Designing a nanobody against Anaerococcus phosphoserine phosphatase

The target, phosphoserine phosphatase from Anaerococcus (possibly one domain of it): MQKNKAAFFDIDGTLFRNSLLIEHYFLMTKDGILDKENWEKNVKPLYQKYQDRKGPYEDYLDKASLLYQKNLKGIDKKTINIYAKKVIENNQSKIYRVTKNALEYHKKMGYKIFVISGSPDFLVRDFAKIYGADHTIATKYIFDDKDKFTGKILPMWDSKNKKKSIDFLTEKYNIDLENSHAYGDTNGDFSMFEKVGNAHAINPSYELIERLYNNKKLREKTKIHVERKDVNYTFLLSDLNVDFHQF

The starting nanobody, numbered sequentially along its chain: EVQLVESGGGLVKPGGSLRLSCAASGFTFEGYLMAWFRQAPGKEREFVSAIVGDEYTEYARSVKGRFTISRDNAKNSLYLQMNSLRAEDTAVYYCAARFPYSTDLDEDAFDYWGQGTLVTVSS

Co-folded model of the target and the binder:
């Protein structure tokens, strides 16, 4: 029985240059759907700390995501979806070219294209449709019978749940993981890299690069892609000296 | 091999009750979204109820307040308690399972289906 090859893609920071969750949070706050004072007091300082290079990217994302989940509680599904559509419309050009080109190449070569993202399902579903993924997996947001967000999720941002998703897709689509590829940028993508024969870290975060560097097998097989506005650098991780910035 | 096997169907009078069961095997039951669907003669299959985890339930408007979905993860079993049954509840009832993180939301996106059990509500 012939197995299929696959390419697994994260969205935020991998294909999409920003976070879909953060864009949605910002837009809903800007338009008065979510509390502006909470944003100014609790979210804006986190962003500023990251932007001033006084804290790691993943710390900003983790804390902002928790605030988002808390503040979205009780908002109706229709309003959430209207703003999700606006986020996609406003941001569809904000992609990393190296990742988009890799996706299109794999698709041309007959690979199954899978999206596994920690971002909200209502954002990822519509964003991933642009790229024609064969299967899309995201954080599930749970709504009550009045179509209000309950504040509860089934998260997909951690390595454990991403591993479960790879196992599910591998069984469903009969995947040859050794000849498959994974693309990610944060620590939650580590398990995808462990599972595939070809690991690609896109502008990787501090926490991800630290884990990859300290894992002998992954250090030797992982390619690092650094995309600037007009040039892309590709390196083997094993060829780099890595300095971790103290905060 | 994945199997979903429904039981508990039968003939019942209007206003009566039935409890359907679905025995699951061949996958990690606890991690899946479980659902009931039904198909009446000459009609399309329709959603009845779903459960994610132990507490997040959804019901079709036509059955809300009368039907209760539940699961027992230790027994790999899904249940549907049907009370105040009506003639329009007559249908073949199907058990279904779905990986909950998939973003597709319609009935065609369910990964596994049972063969069904017939419920007849008649005077």
């Amino acid at each position: 029985m012939q197995k299929n090859k696959a390419a697994f893609f994260d969205i935020d920071g991998t294909l999409f240059r920003n976070s879909l969750l953060i864009e949605h949070y910002f837009l809903m706050t800007k338009d008065g759907i979510l509390d502006k004072e909470n944003w100014e007091k609790n979210v804006k300082p986190l962003y500023q700390k990251y932007q001033d290079r006084k804290g790691p990217y993943e710390d900003y994302l983790d804390k902002a995501s928790l605030l988002y989940q808390k503040n979205l509680k009780g908002i109706d599904k229709k309003t959430i979806n209207i703003y999700a559509k606006k986020v996609i419309e406003n941001n569809q050009s904000k992609i990393y070219r190296v990742t988009k080109n890799a996706l299109e190449y794999h698709k041309k070569m007959g690979y199954k294209i899978f999206v596994i993202s920690g971002s909200p399902d209502f954002l990822v579903r519509d964003f991933a449709k642009i790229y024609g993924a064969d299967h899309t997996i995201a954080t599930k947001y749970i709504f009550d019978d009045k179509d209000k967000f309950t504040g509860k999720i089934l998260p997909m941002w951690d390595s454990k749940n991403k591993k479960k998703s790879i196992d599910f897709l591998t069984e469903k689509y009969n995947i040859d993981l050794e000849n498959s590829h994974a693309y990610g940028d944060t620590n939650g993508d580590f398990s995808m890299f462990e599972k595939v024969g070809n690991a690609h870290a896109i502008n990787p975060s501090y926490e991800l690069i630290e884990r990859l560097y300290n894992n002998k097998k992954l250090r030797e097989k992982t390619k690092i892609h650094v995309e600037r506005k007009d040039v892309n650098y590709t390196f083997l991780l094993s060829d780099l000296n890595v300095d971790f910035h103290q905060f | 091999e994945v199997q979903l096997v429904e039981s508990g169907g039968g003939l019942v009078k209007p206003g009566g009750s039935l409890r359907l069961s679905c025995a699951a095997s061949g996958f990690t039951f606890e991690g899946y979204l479980m659902a009931w669907f039904r198909q009446a003669p000459g009609k399309e299959r329709e959603f009845v109820s779903a459960i994610v985890g132990d507490e997040y339930t959804e019901y079709a408007r036509s059955v809300k307040g009368r039907f209760t979905i539940s699961r027992d993860n230790a027994k790999n079993s899904l249940y549907l308690q049907m009370n105040s049954l009506r003639a329009e509840d007559t249908a073949v009832y199907y058990c279904a399972a779905r990986f909950p993180y998939s973003t597709d939301l319609d009935e065609d996106a369910f990964d596994y289906w049972g063969q069904g059990t017939l419920v007849t509500v008649s005077s």

All structures and outcomes here are computed predictions, not measurements.

1. The binder's CDR3 rests Phe99 against target Ile137, Ser165 and Phe168, and Pro100 against target Leu154. Can changing phenylalanine 99 to aspartate and proline 100 to leucine be regarded as beneficial? Prediction: No, it is highly detrimental. No reliable binding arrangement emerges. A charge probably suits this largely hydrophobic patch poorly, though the two substitutions cannot be judged separately.

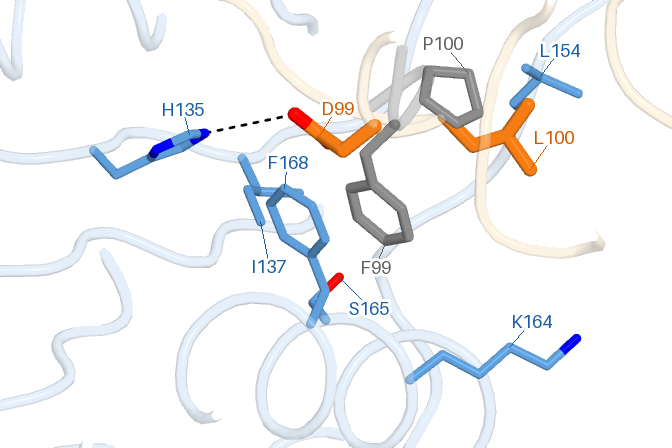
Phenylalanine 99 to aspartate and proline 100 to leucine near target Ile137, Leu154 and Phe168, with old side chains gray, new ones orange and target residues blue. Only one of the repeated predictions is pictured each time, with dashes for its possible hydrogen bonds; the text counts only contacts that most of the models share.

2. Does binding survive intact if only proline 100, on target Leu154, changes to tryptophan? Prediction: No, it weakens. Trp100 still meets Leu154, while binder Glu30 gains a salt bridge to target Lys164, and binder Asp104 and Leu105 reach target Thr136 and His135, respectively. These gains leave the decline unexplained.

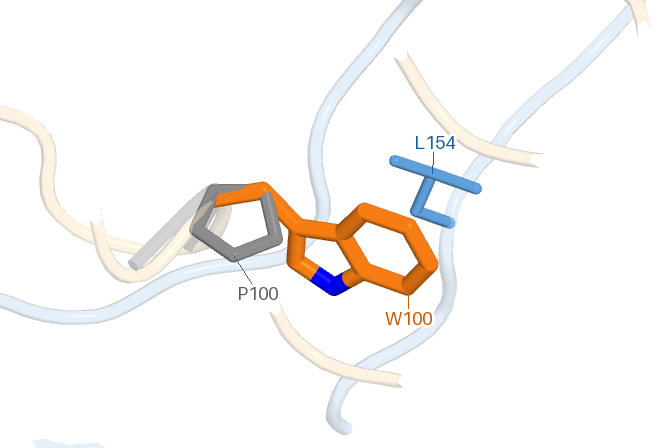
Proline 100 to tryptophan beside target Leu154.

3. Binder Glu55 has no steady partner, while Tyr56 touches target Ile142 and Lys152. Binder Tyr101 lies against target Ile137, Leu154 and Met156 and pairs backbones with Ala138, and binder Ser102 hydrogen-bonds to target His135. Would one anticipate weaker binding from glutamate 55 to glycine, tyrosine 56 to aspartate, tyrosine 101 to glycine and serine 102 to threonine? Prediction: Yes, far weaker. The mutant cannot be placed with confidence, plausibly because so much aromatic packing disappears at once.

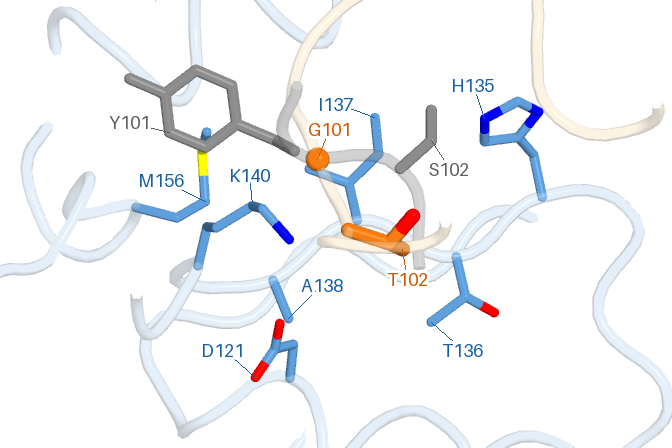
Tyrosine 101 to glycine and serine 102 to threonine, overlaid on the earlier pose near target His135, Ile137 and Met156.

4. Is tyrosine 101 to glycine alone, at the contact with target Ile137, Leu154 and Met156, an upgrade? Prediction: No, a steep downgrade. Again there is no dependable complex. In this design, the ring probably supplies hydrophobic cover that its neighbors cannot replace.

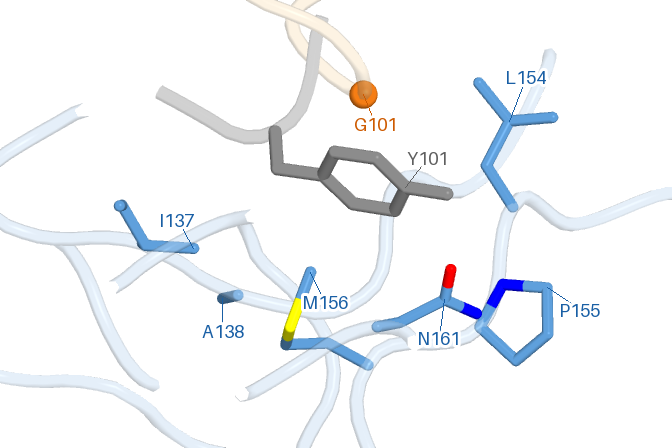
Tyrosine 101 to glycine, overlaid on the earlier pose near target Ile137, Leu154 and Met156.

5. Now pair tyrosine 101 to glycine, on that same patch, with serine 102 to threonine, at target His135. Could you say whether the binder attaches better? Prediction: No, it attaches far less well than the starting design. Its placement remains uncertain, so threonine apparently cannot make up for the missing ring.

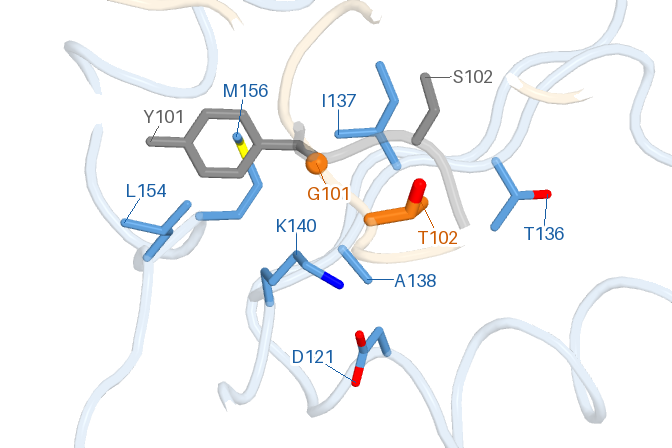
Tyrosine 101 to glycine and serine 102 to threonine, overlaid on the earlier pose near target Ile137, Ala138 and Leu154.

6. Binder Leu33 in CDR1 makes no lasting contact, and Ser102 bonds to target His135. Can leucine 33 to glutamate with serine 102 to threonine be considered beneficial? Prediction: Yes, it is beneficial, and both carry forward into the best design so far. Glu33 finds no steady partner, while Thr102 keeps the hydrogen bond and packing with His135. Branched threonine may steady the extended backbone, but neither substitution can claim the credit alone.

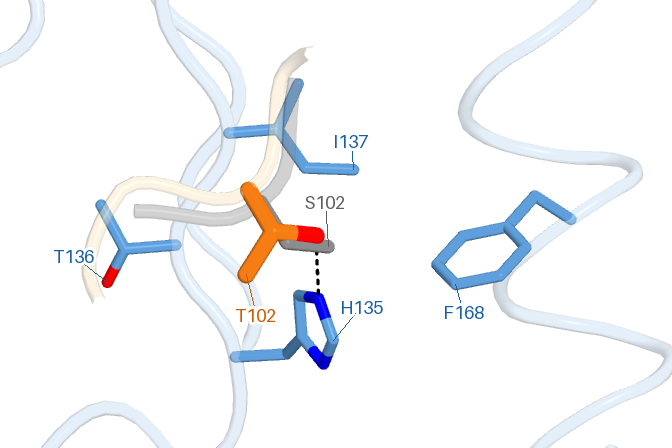
Serine 102 to threonine near target His135, Thr136, Ile137 and Phe168.

7. On this new background, does binding survive changing proline 100 to tryptophan at target Leu154? Prediction: Not intact; it weakens. Trp100 keeps that contact, and binder Tyr101 now touches target Pro155 and hydrogen-bonds to its backbone. Once more, the contacts do not account for the loss.

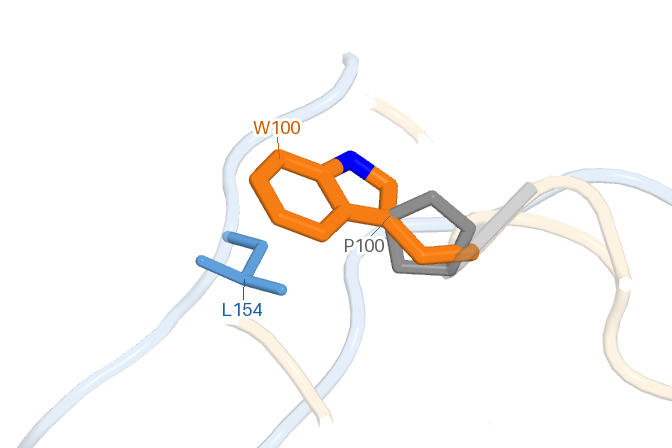
Proline 100 to tryptophan, with target Leu154.

8. Binder Val52 and Pro100 both touch target Leu154, whereas Gly31 and Glu58 have no regular partners. Would one anticipate glycine 31 to asparagine, valine 52 to leucine, glutamate 58 to asparagine and proline 100 to tryptophan to give weaker binding than the best design so far? Prediction: No, one would anticipate better binding, and all four are kept. Leu52 spans target Lys140, Ile142 and Leu154, Trp100 stays on Leu154, Asn31 grazes target Lys164, and Asn58 remains unengaged. Binder Tyr101 adds hydrogen bonds to target Asn161 and the Pro155 backbone. Leucine's longer reach may help, though its share is not isolated.

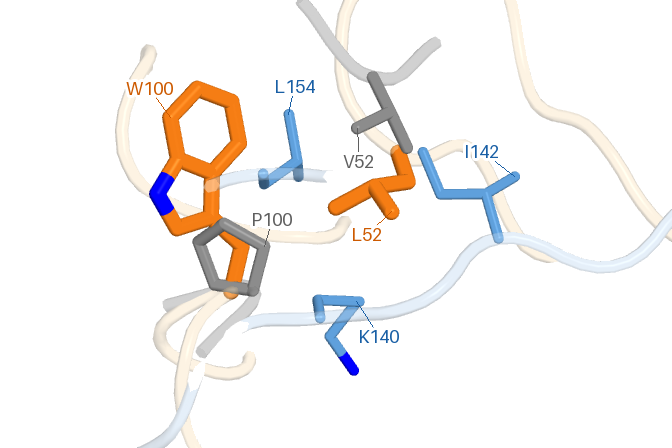
Valine 52 to leucine and proline 100 to tryptophan near target Lys140, Ile142 and Leu154.

9. Binder Leu52 covers target Lys140, Ile142 and Leu154, while binder Asp111 touches target Phe168 and forms a salt bridge with Lys172. Is leucine 52 to lysine with aspartate 111 to leucine an upgrade? Prediction: No, a major downgrade. No convincing bound position is found. Putting a positive charge beside Lys140 and removing the salt bridge could each contribute.

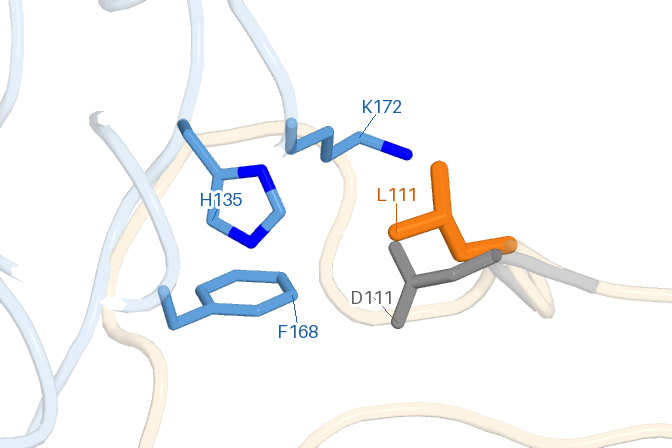
Aspartate 111 to leucine, overlaid on the earlier pose near target His135, Phe168 and Lys172.

10. Binder Glu55, in CDR2, has no stable contact with the target. Could you say whether glutamate 55 to glycine makes the binder attach better? Prediction: No, it attaches much less well. Gly55 is equally unengaged. Binder Asp54 gains a salt bridge to target Lys152, and Thr102 a backbone hydrogen bond to target Lys140, but binder Leu52 leaves Lys140 and Tyr101 loses its bond to target Pro155. Flexible glycine may unsettle the loop.

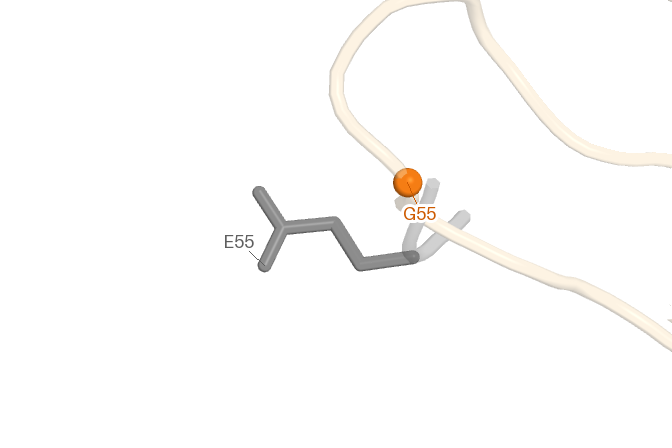
Glutamate 55 to glycine, with no target residue close enough to draw.

11. Binder Leu52 and Tyr56 share target Ile142, Tyr101 covers the patch around target Met156 and bonds to Pro155 and Asn161, and binder Asp111 pairs with target Lys172. Can leucine 52 to aspartate, tyrosine 56 to valine, tyrosine 101 to phenylalanine and aspartate 111 to proline be regarded as beneficial? Prediction: No, they are severely detrimental. The mutant has no trustworthy fit. Poorer hydrophobic packing, the missing hydroxyl at 101 and the lost salt bridge are all possible causes.

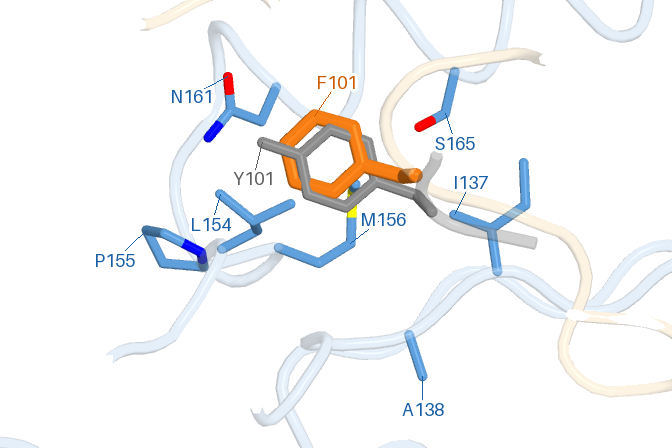
Tyrosine 101 to phenylalanine near target Ile137, Pro155, Met156 and Asn161.

12. Does binding come through intact when leucine 52, lying on target Lys140, Ile142 and Leu154, changes to alanine? Prediction: No, it weakens sharply. Ala52 holds no steady contact, binder Tyr101 loses its bond to target Pro155, and binder Thr103 no longer packs against target Arg125. A methyl group seems too short to brace CDR2 against this surface.

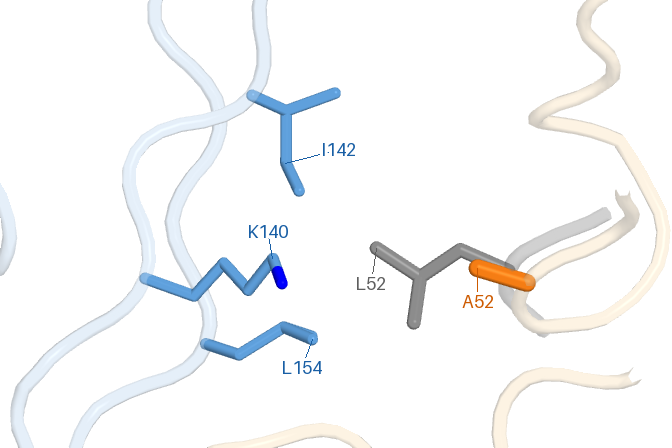
Leucine 52 to alanine near target Lys140, Ile142 and Leu154.

13. Binder Tyr56 touches target Ile142 and binder Leu105 touches target Arg125, while Glu55 and Glu107 lack firm partners on the target. Would one anticipate weaker binding from glutamate 55 to glycine, tyrosine 56 to serine, leucine 105 to threonine and glutamate 107 to methionine? Prediction: Yes, weaker binding is anticipated. Ser56 only brushes target Lys152, Thr105 scarcely reaches Arg125, and Gly55 and Met107 stay free. Binder Leu52 also loses target Lys140 and Leu154. The smaller polar side chains probably offer less packing surface.

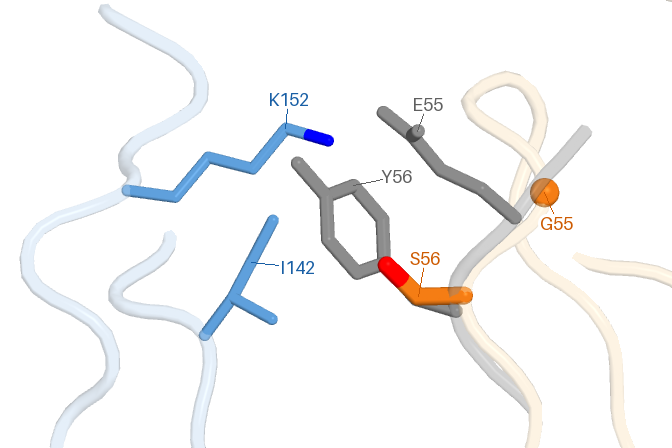
Tyrosine 56 to serine and glutamate 55 to glycine, with target Ile142 and Lys152.

14. Binder Tyr101 now lies against target Ile137, Leu154, Met156 and Asn161, with hydrogen bonds to Ala138, Pro155 and Asn161. Is tyrosine 101 to glycine an upgrade? Prediction: Yes, an upgrade, and this becomes the best design so far. Gly101 retains only the backbone bond to Ala138, and binder Leu52 loses target Ile142, but binder Trp100 spreads onto Met156 and Asn161. Tryptophan apparently takes over the vacated surface, which the small Pro100 of mutant 4 presumably cannot do.

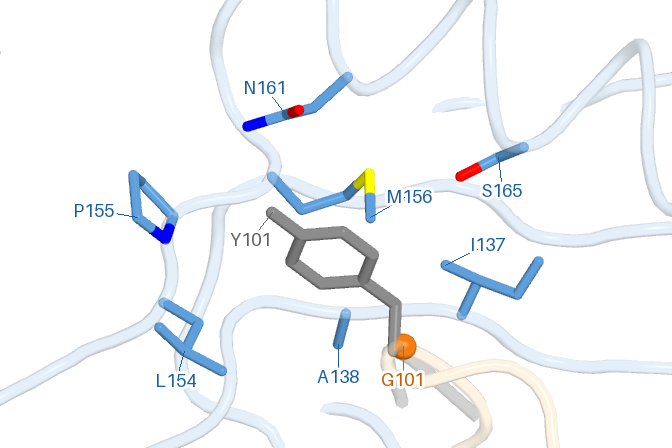
Tyrosine 101 to glycine near target Ala138, Leu154, Met156 and Asn161.

15. Binder Tyr56 meets target Ile142 and Lys152, and binder Thr102 bonds to target His135 and Lys140; the binder's Glu55 and Asn58 are unengaged. Could you say whether attachment improves with glutamate 55 to glycine, tyrosine 56 to aspartate, asparagine 58 to glutamate and threonine 102 to asparagine? Prediction: No, it is far poorer. No credible complex forms. Glycine at 55 is already costly in mutant 10, and losing the Tyr56 ring may add to the damage.

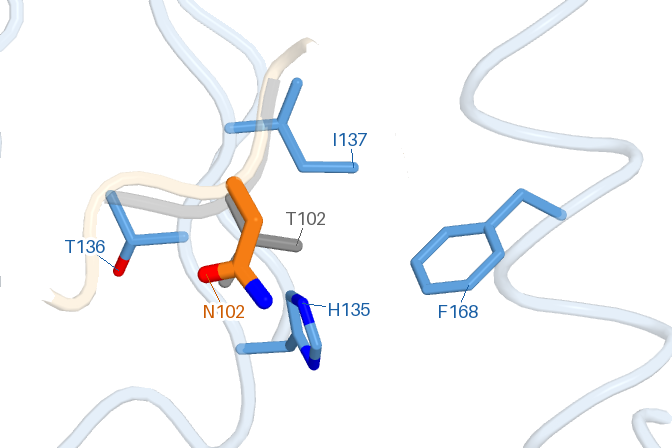
Threonine 102 to asparagine near target His135, Thr136, Ile137 and Phe168.

16. Binder Asp111 touches target Phe168 and pairs with Lys172. Can aspartate 111 to tyrosine be called beneficial? Prediction: No, it is detrimental. Tyr111 leans on Lys172, but the salt bridge and the Phe168 contact are gone. A neutral ring seems a poor replacement for a negative charge beside this lysine.

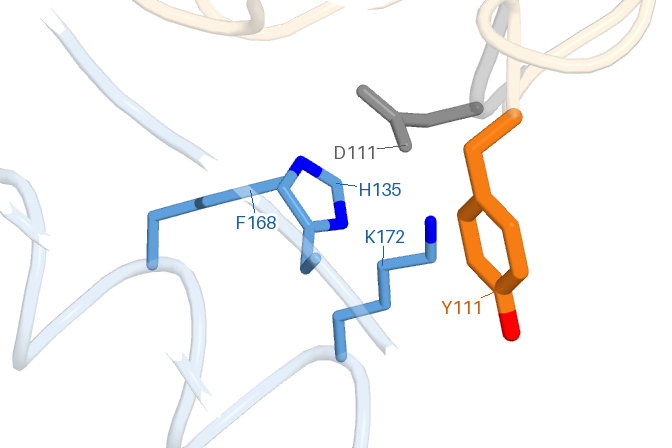
Aspartate 111 to tyrosine near target His135, Phe168 and Lys172.

The best design overall is mutant 14, predicted to bind far better than the start and with a confidently modelled interface. It carries Asn31, Glu33, Leu52, Asn58, Trp100, Gly101 and Thr102.

Its sequence: EVQLVESGGGLVKPGGSLRLSCAASGFTFENYEMAWFRQAPGKEREFVSAILGDEYTNYARSVKGRFTISRDNAKNSLYLQMNSLRAEDTAVYYCAARFWGTTDLDEDAFDYWGQGTLVTVSS

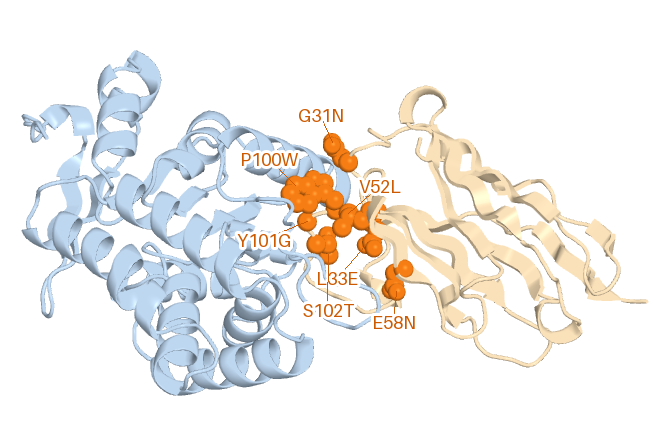
The final complex, with the target pale blue, the binder pale orange and side chains that differ from the start as orange spheres.

What, then, does this target want? The predictions favor a CDR3 that pairs with a target strand, binder Gly101 and Thr103 bonding backbone to backbone with target Ala138 and Thr136. Between them, a small hydroxyl side chain at 102 suits target His135. They also favor aromatic cover: binder Phe99 on target Ile137 and Phe168, and a ring over target Leu154 and Met156, best supplied here by binder Trp100 with glycine beside it.

Around that core, the favored binder has leucine at 52 for target Lys140 and Leu154, tyrosine at 56 for Ile142 and Lys152, and aspartate at 111 for Lys172. Binder Tyr32, Lys64 and Leu105 also meet target Phe168, Asp145 and Arg125, respectively, though none is tested alone.

The predictions disfavor alanine at 52, glycine at 55, tyrosine at 111, and removing the ring at 101 while proline occupies 100. Charges at 52, 56 or 99 also fare badly, although they appear only alongside other substitutions.